Tuning a helical minibinder against a Stephania japonica S-protein homolog

The target is an S-protein homolog from the plant Stephania japonica, or possibly one domain of it. The binder is a 67-residue miniprotein that meets it with two helices.

Target sequence: MRNQTYIFLGFLSFNLLCMMSLSFKMEVRIVNGLGYGERANLHCFTRDRDMGYRVLADGEEFVRNFKVRDKDINMTMFSCDVQWGMGTWYHFDAYDDVTDRNRCVSECLWVVTNDWLYVYNQMRDIWEFWPYEPIM

Starting binder: MKKEKEKKLMKEYKKRLEKAQEKLVKKLRKEGGNSKKTKKKIFKATLALAIEYMKEYKKAVKELFSQ

Modelled complex:
């Protein structure tokens, strides 16, 4: 009776904790805005998933939904590497839980251009721009 | 990006763009309210403005290092 009771209570408590994990959905959108028919090579990944390499035609979008979990507070990252033409690969964090909670409401929208990386701030209805950061 | 002069220039242009966009957003909302049409107009207009400012920044950086 005691062993059965302890096992049952432990099992129930564990399952309840797992079921009460909080999360919300976030969307990353990456647009190839290079123009002139230029193709972009894109490699995106999270802590848990490598989404592989892909080619975005001029004007094409890469879109992914993912979960942001409370247990991963300040650790959730959606990262991408991008390359086009004869250039090197550049890295950007398409979602960083620390910074993007104040920028992205339902989506983090990025536009890749020849000059700068643009991101839309949904909280303020404005565009922000960032320099490209080369990978090694 | 580690050069102090270029870093300051980027910060200045980001600040100018932020203010210019906020002014543009305020103007467009006063004209068209919060309609879906107005939001799409804001989105496109702010993007065009950001691209224009980036071109100006790029020119300014070029001038800074051509001495």

The site on the target is rich in aromatic residues. Its strands carry L109, V111, Y118, Y120, D125, I126, W127 and F129, and its loops carry D115, W116, R124 and P131. The binder's first helix runs along target residues 124 to 131, while its second lies across W127, Y120, Y118 and W116.

Every structure here, and every gain, loss or tie, is a computed estimate rather than a measurement. Each step mutates the best design so far, called the reference, and is compared with it. Mutated positions always belong to the binder.

We begin with Q to D at position 21, which is expected to hurt badly. In the first helix, glutamine rests against target I126 and W127 and hydrogen-bonds to the W127 backbone. With aspartate, the model cannot place the binder reliably. A shorter, charged side chain with no hydrogen to donate is probably a poor substitute at this strand edge. Q21 stays.

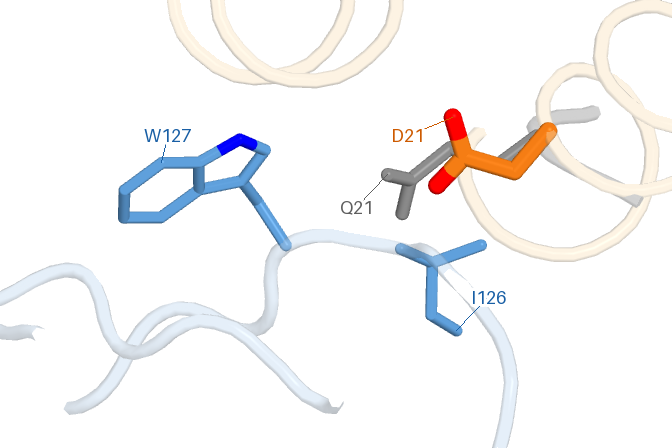
Q to D at position 21 beside I126 and W127, with the old side chain gray, the new one orange and target residues blue. Dashes in these pictures mark polar contacts in a single prediction; the discussion ignores those that don't recur across predictions.

The next step pairs M to E at position 1 with K to T at position 58, and the calculation is indifferent. Position 1 makes no lasting contact either way. At 58, in the second helix, a salt bridge with target D115 gives way to a hydrogen bond with W116, possibly an even trade. Neither mutation is kept.

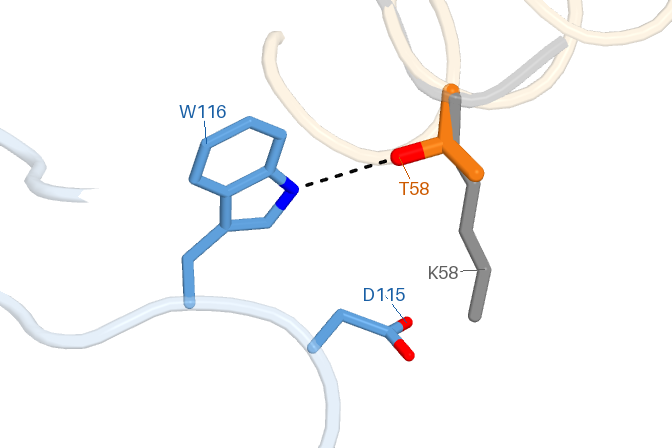
K to T at position 58, with target D115 and W116.

Y to L at position 57 is expected to help. The second-helix tyrosine lies against target W116, whereas leucine touches both W116 and F129. A nonpolar side chain without the hydroxyl may settle more easily between those rings. L57 joins the reference.

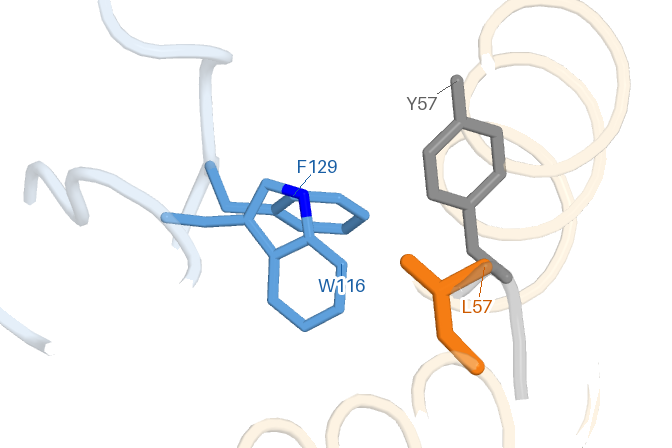
Y to L at position 57, with target W116 and F129.

Combining F to I at position 43 with M to L at position 54 is strongly disfavored. In the reference, F43 covers target L109, Y120 and W127, and M54 sits against W116 and Y118. The variant has no dependable binding arrangement. With both second-helix contacts changed at once, neither can be singled out, and the pair is dropped.

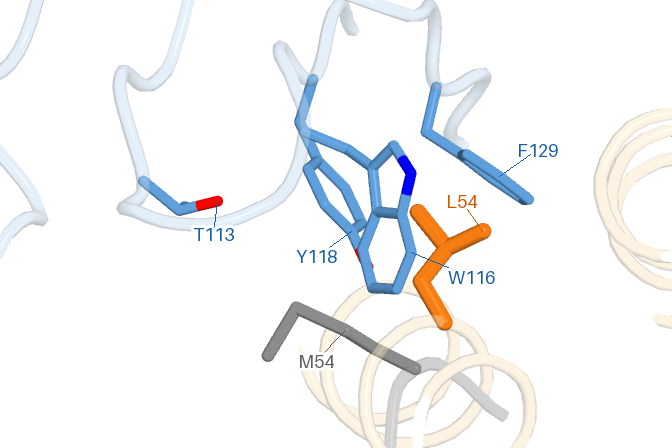
M to L at position 54, laid onto the earlier design's pose, with target T113, W116, Y118 and F129.

K to Q at position 14 makes little predicted difference. Both side chains lie along target F129 and hydrogen-bond to its backbone, so the charge seems dispensable. Elsewhere, binder M54 picks up F129 while A50 loses Y118. The reference keeps lysine.

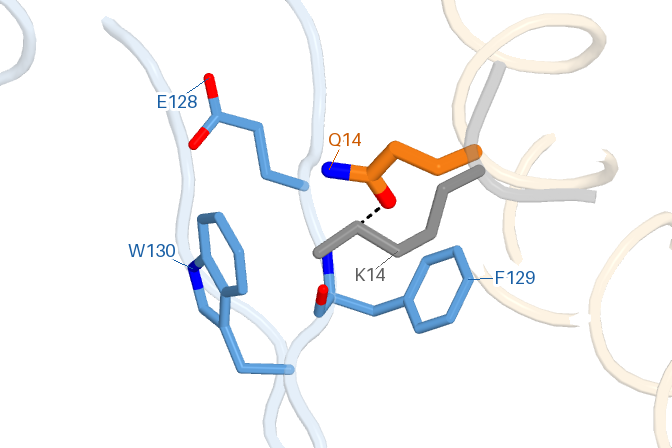
K to Q at position 14, with target E128, F129 and W130.

M to G at position 54 is favored by the calculation. Methionine's side-chain contacts with target W116 and Y118 disappear, and the binder backbone hydrogen-bonds to W116 instead. Along the same helix, T46 and the backbone of F43 gain hydrogen bonds to target W127, and I51 reaches Y118, though K58 loses its salt bridge with D115. Glycine usually costs a helix some stability, but here removing the side chain may let the helix sit closer. G54 is carried forward.

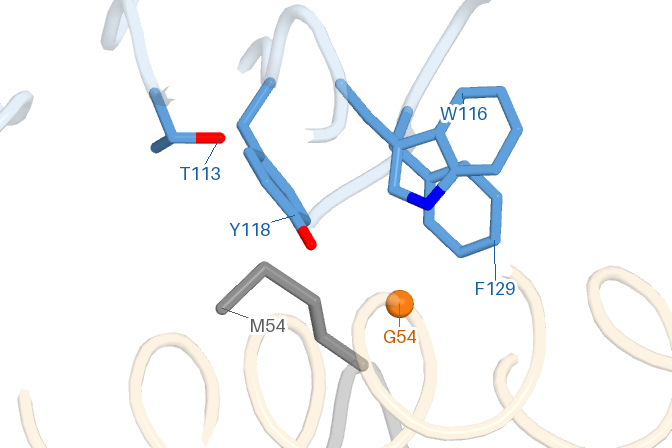
M to G at position 54, with target T113, W116, Y118 and F129.

A to G at position 50, one turn away, is expected to hurt considerably. The backbone hydrogen bond to target Y118 survives, but the alanine methyl's contact with Y118 and W127 is gone, as is the bond from binder T46 to W127. That methyl probably fills a useful space, and another glycine may also loosen the helix. A50 remains.

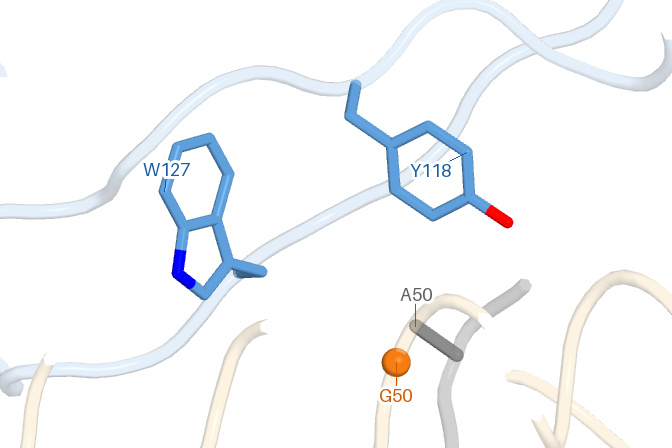
A to G at position 50, with target Y118 and W127.

With R to Y at position 29, the prediction hardly moves. Arginine, late in the first helix, forms a salt bridge with target D125. Tyrosine hydrogen-bonds to the same aspartate and leans against it, apparently an adequate replacement. The reference is unchanged.

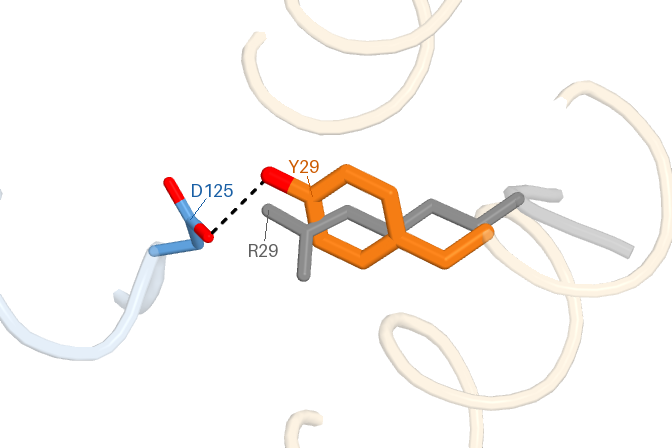
R to Y at position 29, with target D125.

L to I at position 57 comes out neutral. Isoleucine touches target W116 and F129 just as leucine does, and neighboring binder K58 gains a hydrogen bond to the D115 backbone. The branching seems to matter little, and leucine stays.

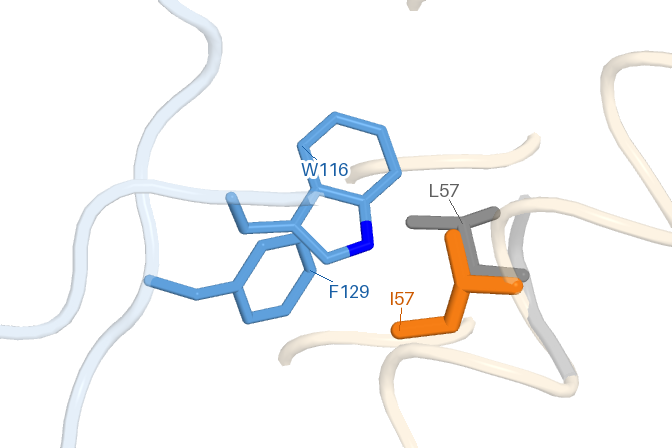
L to I at position 57, with target W116 and F129.

M to L at position 10 is neither favored nor disfavored. Methionine, early in the first helix, reaches target W116, F129 and P131. The shorter leucine misses W116 but keeps the others, which appears sufficient. M10 is retained.

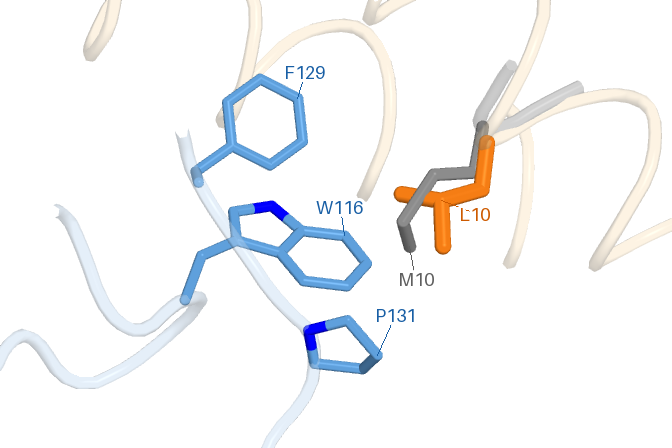
M to L at position 10, with target W116, F129 and P131.

F to I at position 43, together with A to K at position 48, is expected to help. Isoleucine gives up target L109 but keeps Y120, W127 and the backbone hydrogen bond to W127, while binder L47 now reaches V111. Position 48 has no stable target contact before or after. The smaller residue at 43 may let the helix settle, or the lysine may act indirectly, and this step cannot separate them. Both enter the reference. Isoleucine at 43 was also in the disfavored pair with leucine at 54, so its surroundings evidently matter.

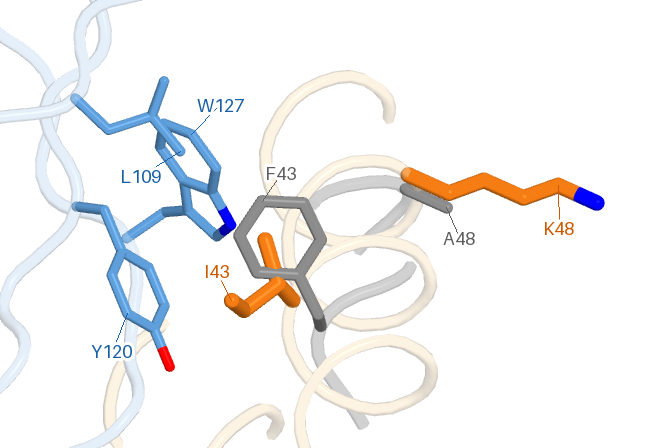
F to I at position 43 and A to K at position 48, with target L109, Y120 and W127.

E to K at position 18 with I to L at position 42 leaves the estimate about level. The first mutation replaces a salt bridge to target R124 with a nearby like charge. Position 42 only grazes the target, at Y120 and D125 before and at D125 after. Binder K39 gains a salt bridge with D125, which may offset the loss. Neither mutation is adopted.

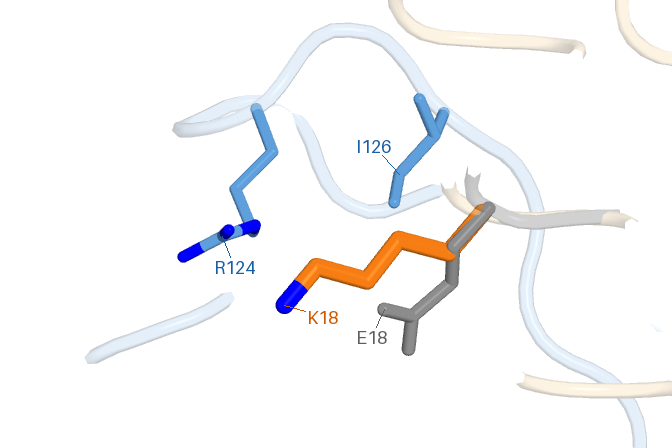
E to K at position 18, with target R124 and I126.

E to Q at position 18 also has no clear predicted effect. Glutamine still lies against target R124 but cannot form the salt bridge. Together with the lysine result, this suggests that the charge pair contributes little. E18 stays.

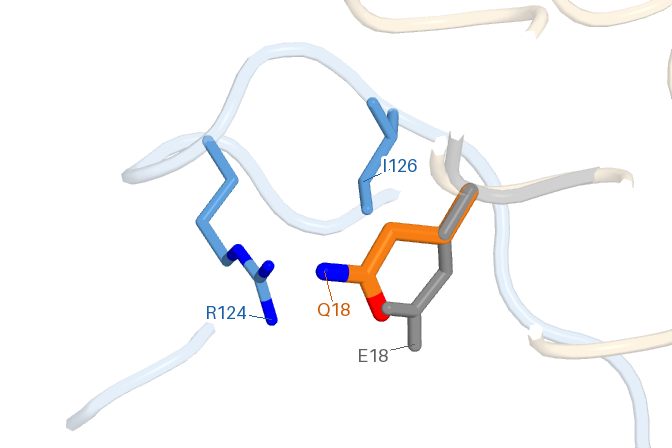
E to Q at position 18, with target R124 and I126.

I to H at position 42 is heavily disfavored. The second-helix isoleucine only brushes target Y120 and D125, yet with histidine the model finds no trustworthy placement for the binder. Such light contacts do not explain the loss. Perhaps a polar ring disturbs the binder's own packing in a way leucine does not. The mutation is discarded.

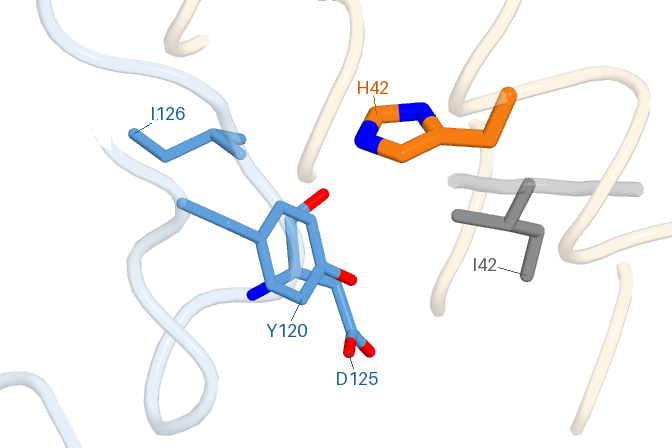
I to H at position 42, laid onto the earlier design's pose, with target Y120, D125 and I126.

The calculation sees little change from E to D at position 22. The shorter acid still forms a salt bridge from the first helix to target R124, whose long, flexible side chain can presumably adjust. The reference keeps glutamate.

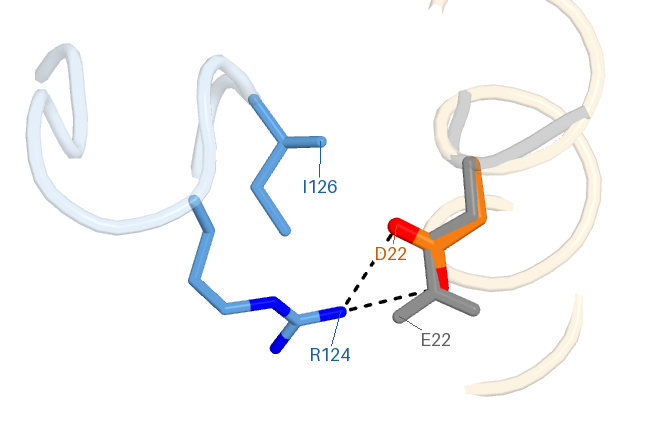
E to D at position 22, with target R124 and I126.

L to F at position 57 is a predicted tie. Phenylalanine contacts target W116 and F129, and binder K58 trades its contact with W116 for a salt bridge with D115. Since a ring is tolerated, tyrosine's drawback may have been its hydroxyl, although the binder has changed since that comparison. L57 remains.

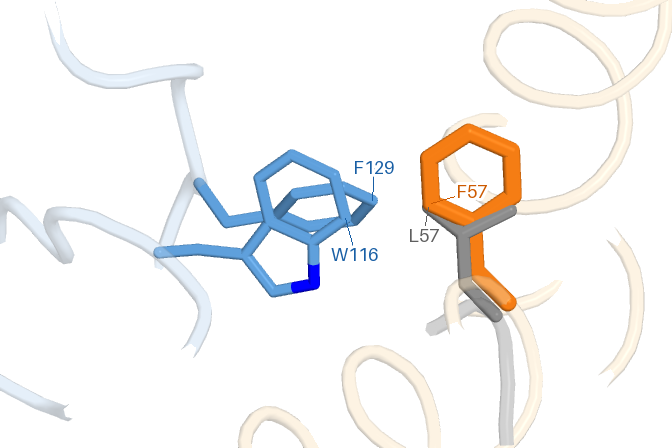
L to F at position 57, with target W116 and F129.

E to K at position 22 is expected neither to help nor to hurt. The salt bridge with target R124 becomes a close approach of positive charges, while binder E18 gains contact with I126. Water may screen the repulsion, and this salt bridge too looks optional. The mutation is not kept.

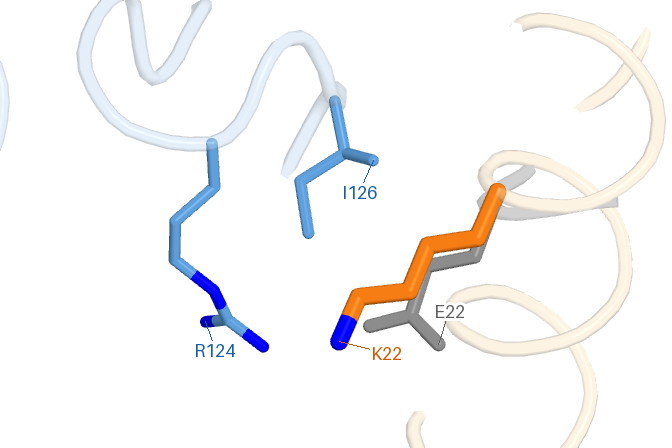
E to K at position 22, with target R124 and I126.

Changing L to M at position 17 and T to R at position 46 is expected to hurt a great deal. Methionine keeps leucine's contact with target F129. Arginine abandons threonine's hydrogen bond to W127 and instead lies against D125, bonding to its backbone. In the binder's first helix, Q21 loses its packing against W127, E22 its salt bridge with R124, and V25 its contact with D125. New contacts from binder E18, L47 and K58 do not make up for it. The long arginine may be pushing that helix aside, but neither mutation is tested alone. Both are dropped.

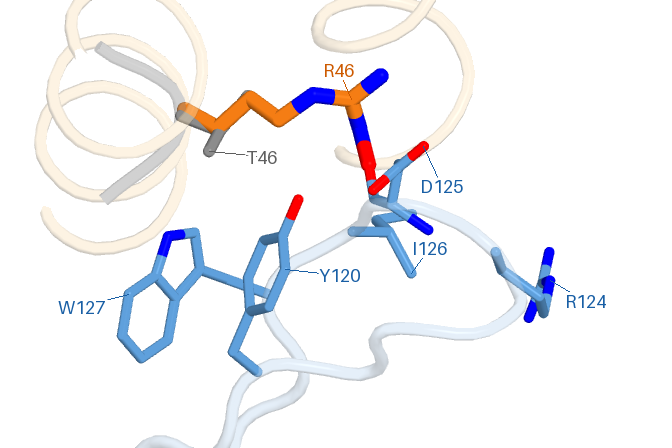
T to R at position 46, with target Y120, R124, D125, I126 and W127.

I to L at position 42, on its own, is neutral in the calculation. Leucine skims target D125 and loses isoleucine's faint contact with Y120. Unlike histidine, it preserves the aliphatic character, which may be what this position needs. I42 stays.

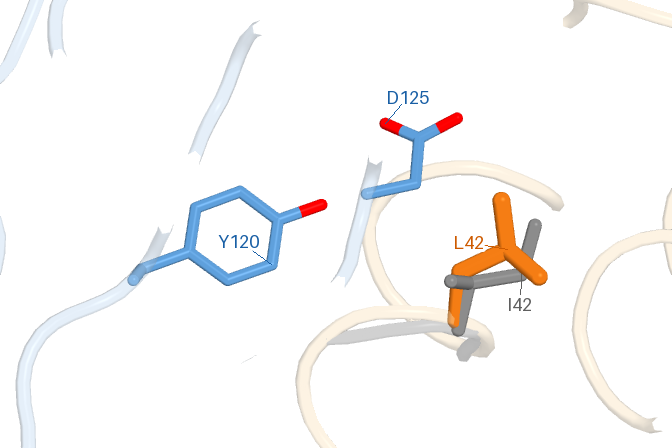
I to L at position 42, with target Y120 and D125.

The best design overall carries F to I at position 43, A to K at position 48, M to G at position 54 and Y to L at position 57, all in the second helix. The calculation favors it over the start by a wide margin and models its interface confidently.

Final binder: MKKEKEKKLMKEYKKRLEKAQEKLVKKLRKEGGNSKKTKKKIIKATLKLAIEYGKELKKAVKELFSQ

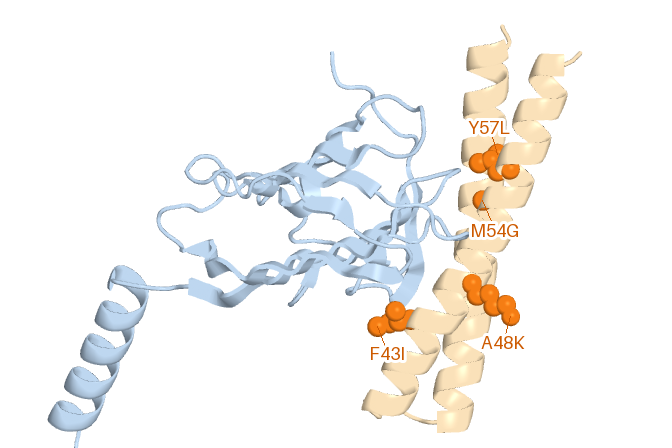
The whole final complex, with the target pale blue, the binder pale orange and side chains that differ from the start as orange spheres.

For this target, the predictions favor a helix lying close against W116, Y118 and W127. On the binder, that means glycine at 54, alanine at 50 and a nonpolar residue at 57, where leucine, isoleucine and phenylalanine fare alike against target W116 and F129. Binder I43, L47 and I51 complete the hydrophobic face, with I43 supported only alongside K48 and G54. Around target W127, the favored design keeps hydrogen bonds from binder Q21 and T46. Target F129 is covered by L17, a hydrophobic residue at 10, and a hydrogen-bond donor such as lysine or glutamine at 14.

The predictions are relaxed about the salt bridges from binder positions 18, 22, 29 and 58, each of which can be given up in some variant at no clear cost. They favor keeping 42 aliphatic, and they warn against aspartate at 21, glycine at 50, histidine at 42, and the pairings of I43 with L54 and of M17 with R46.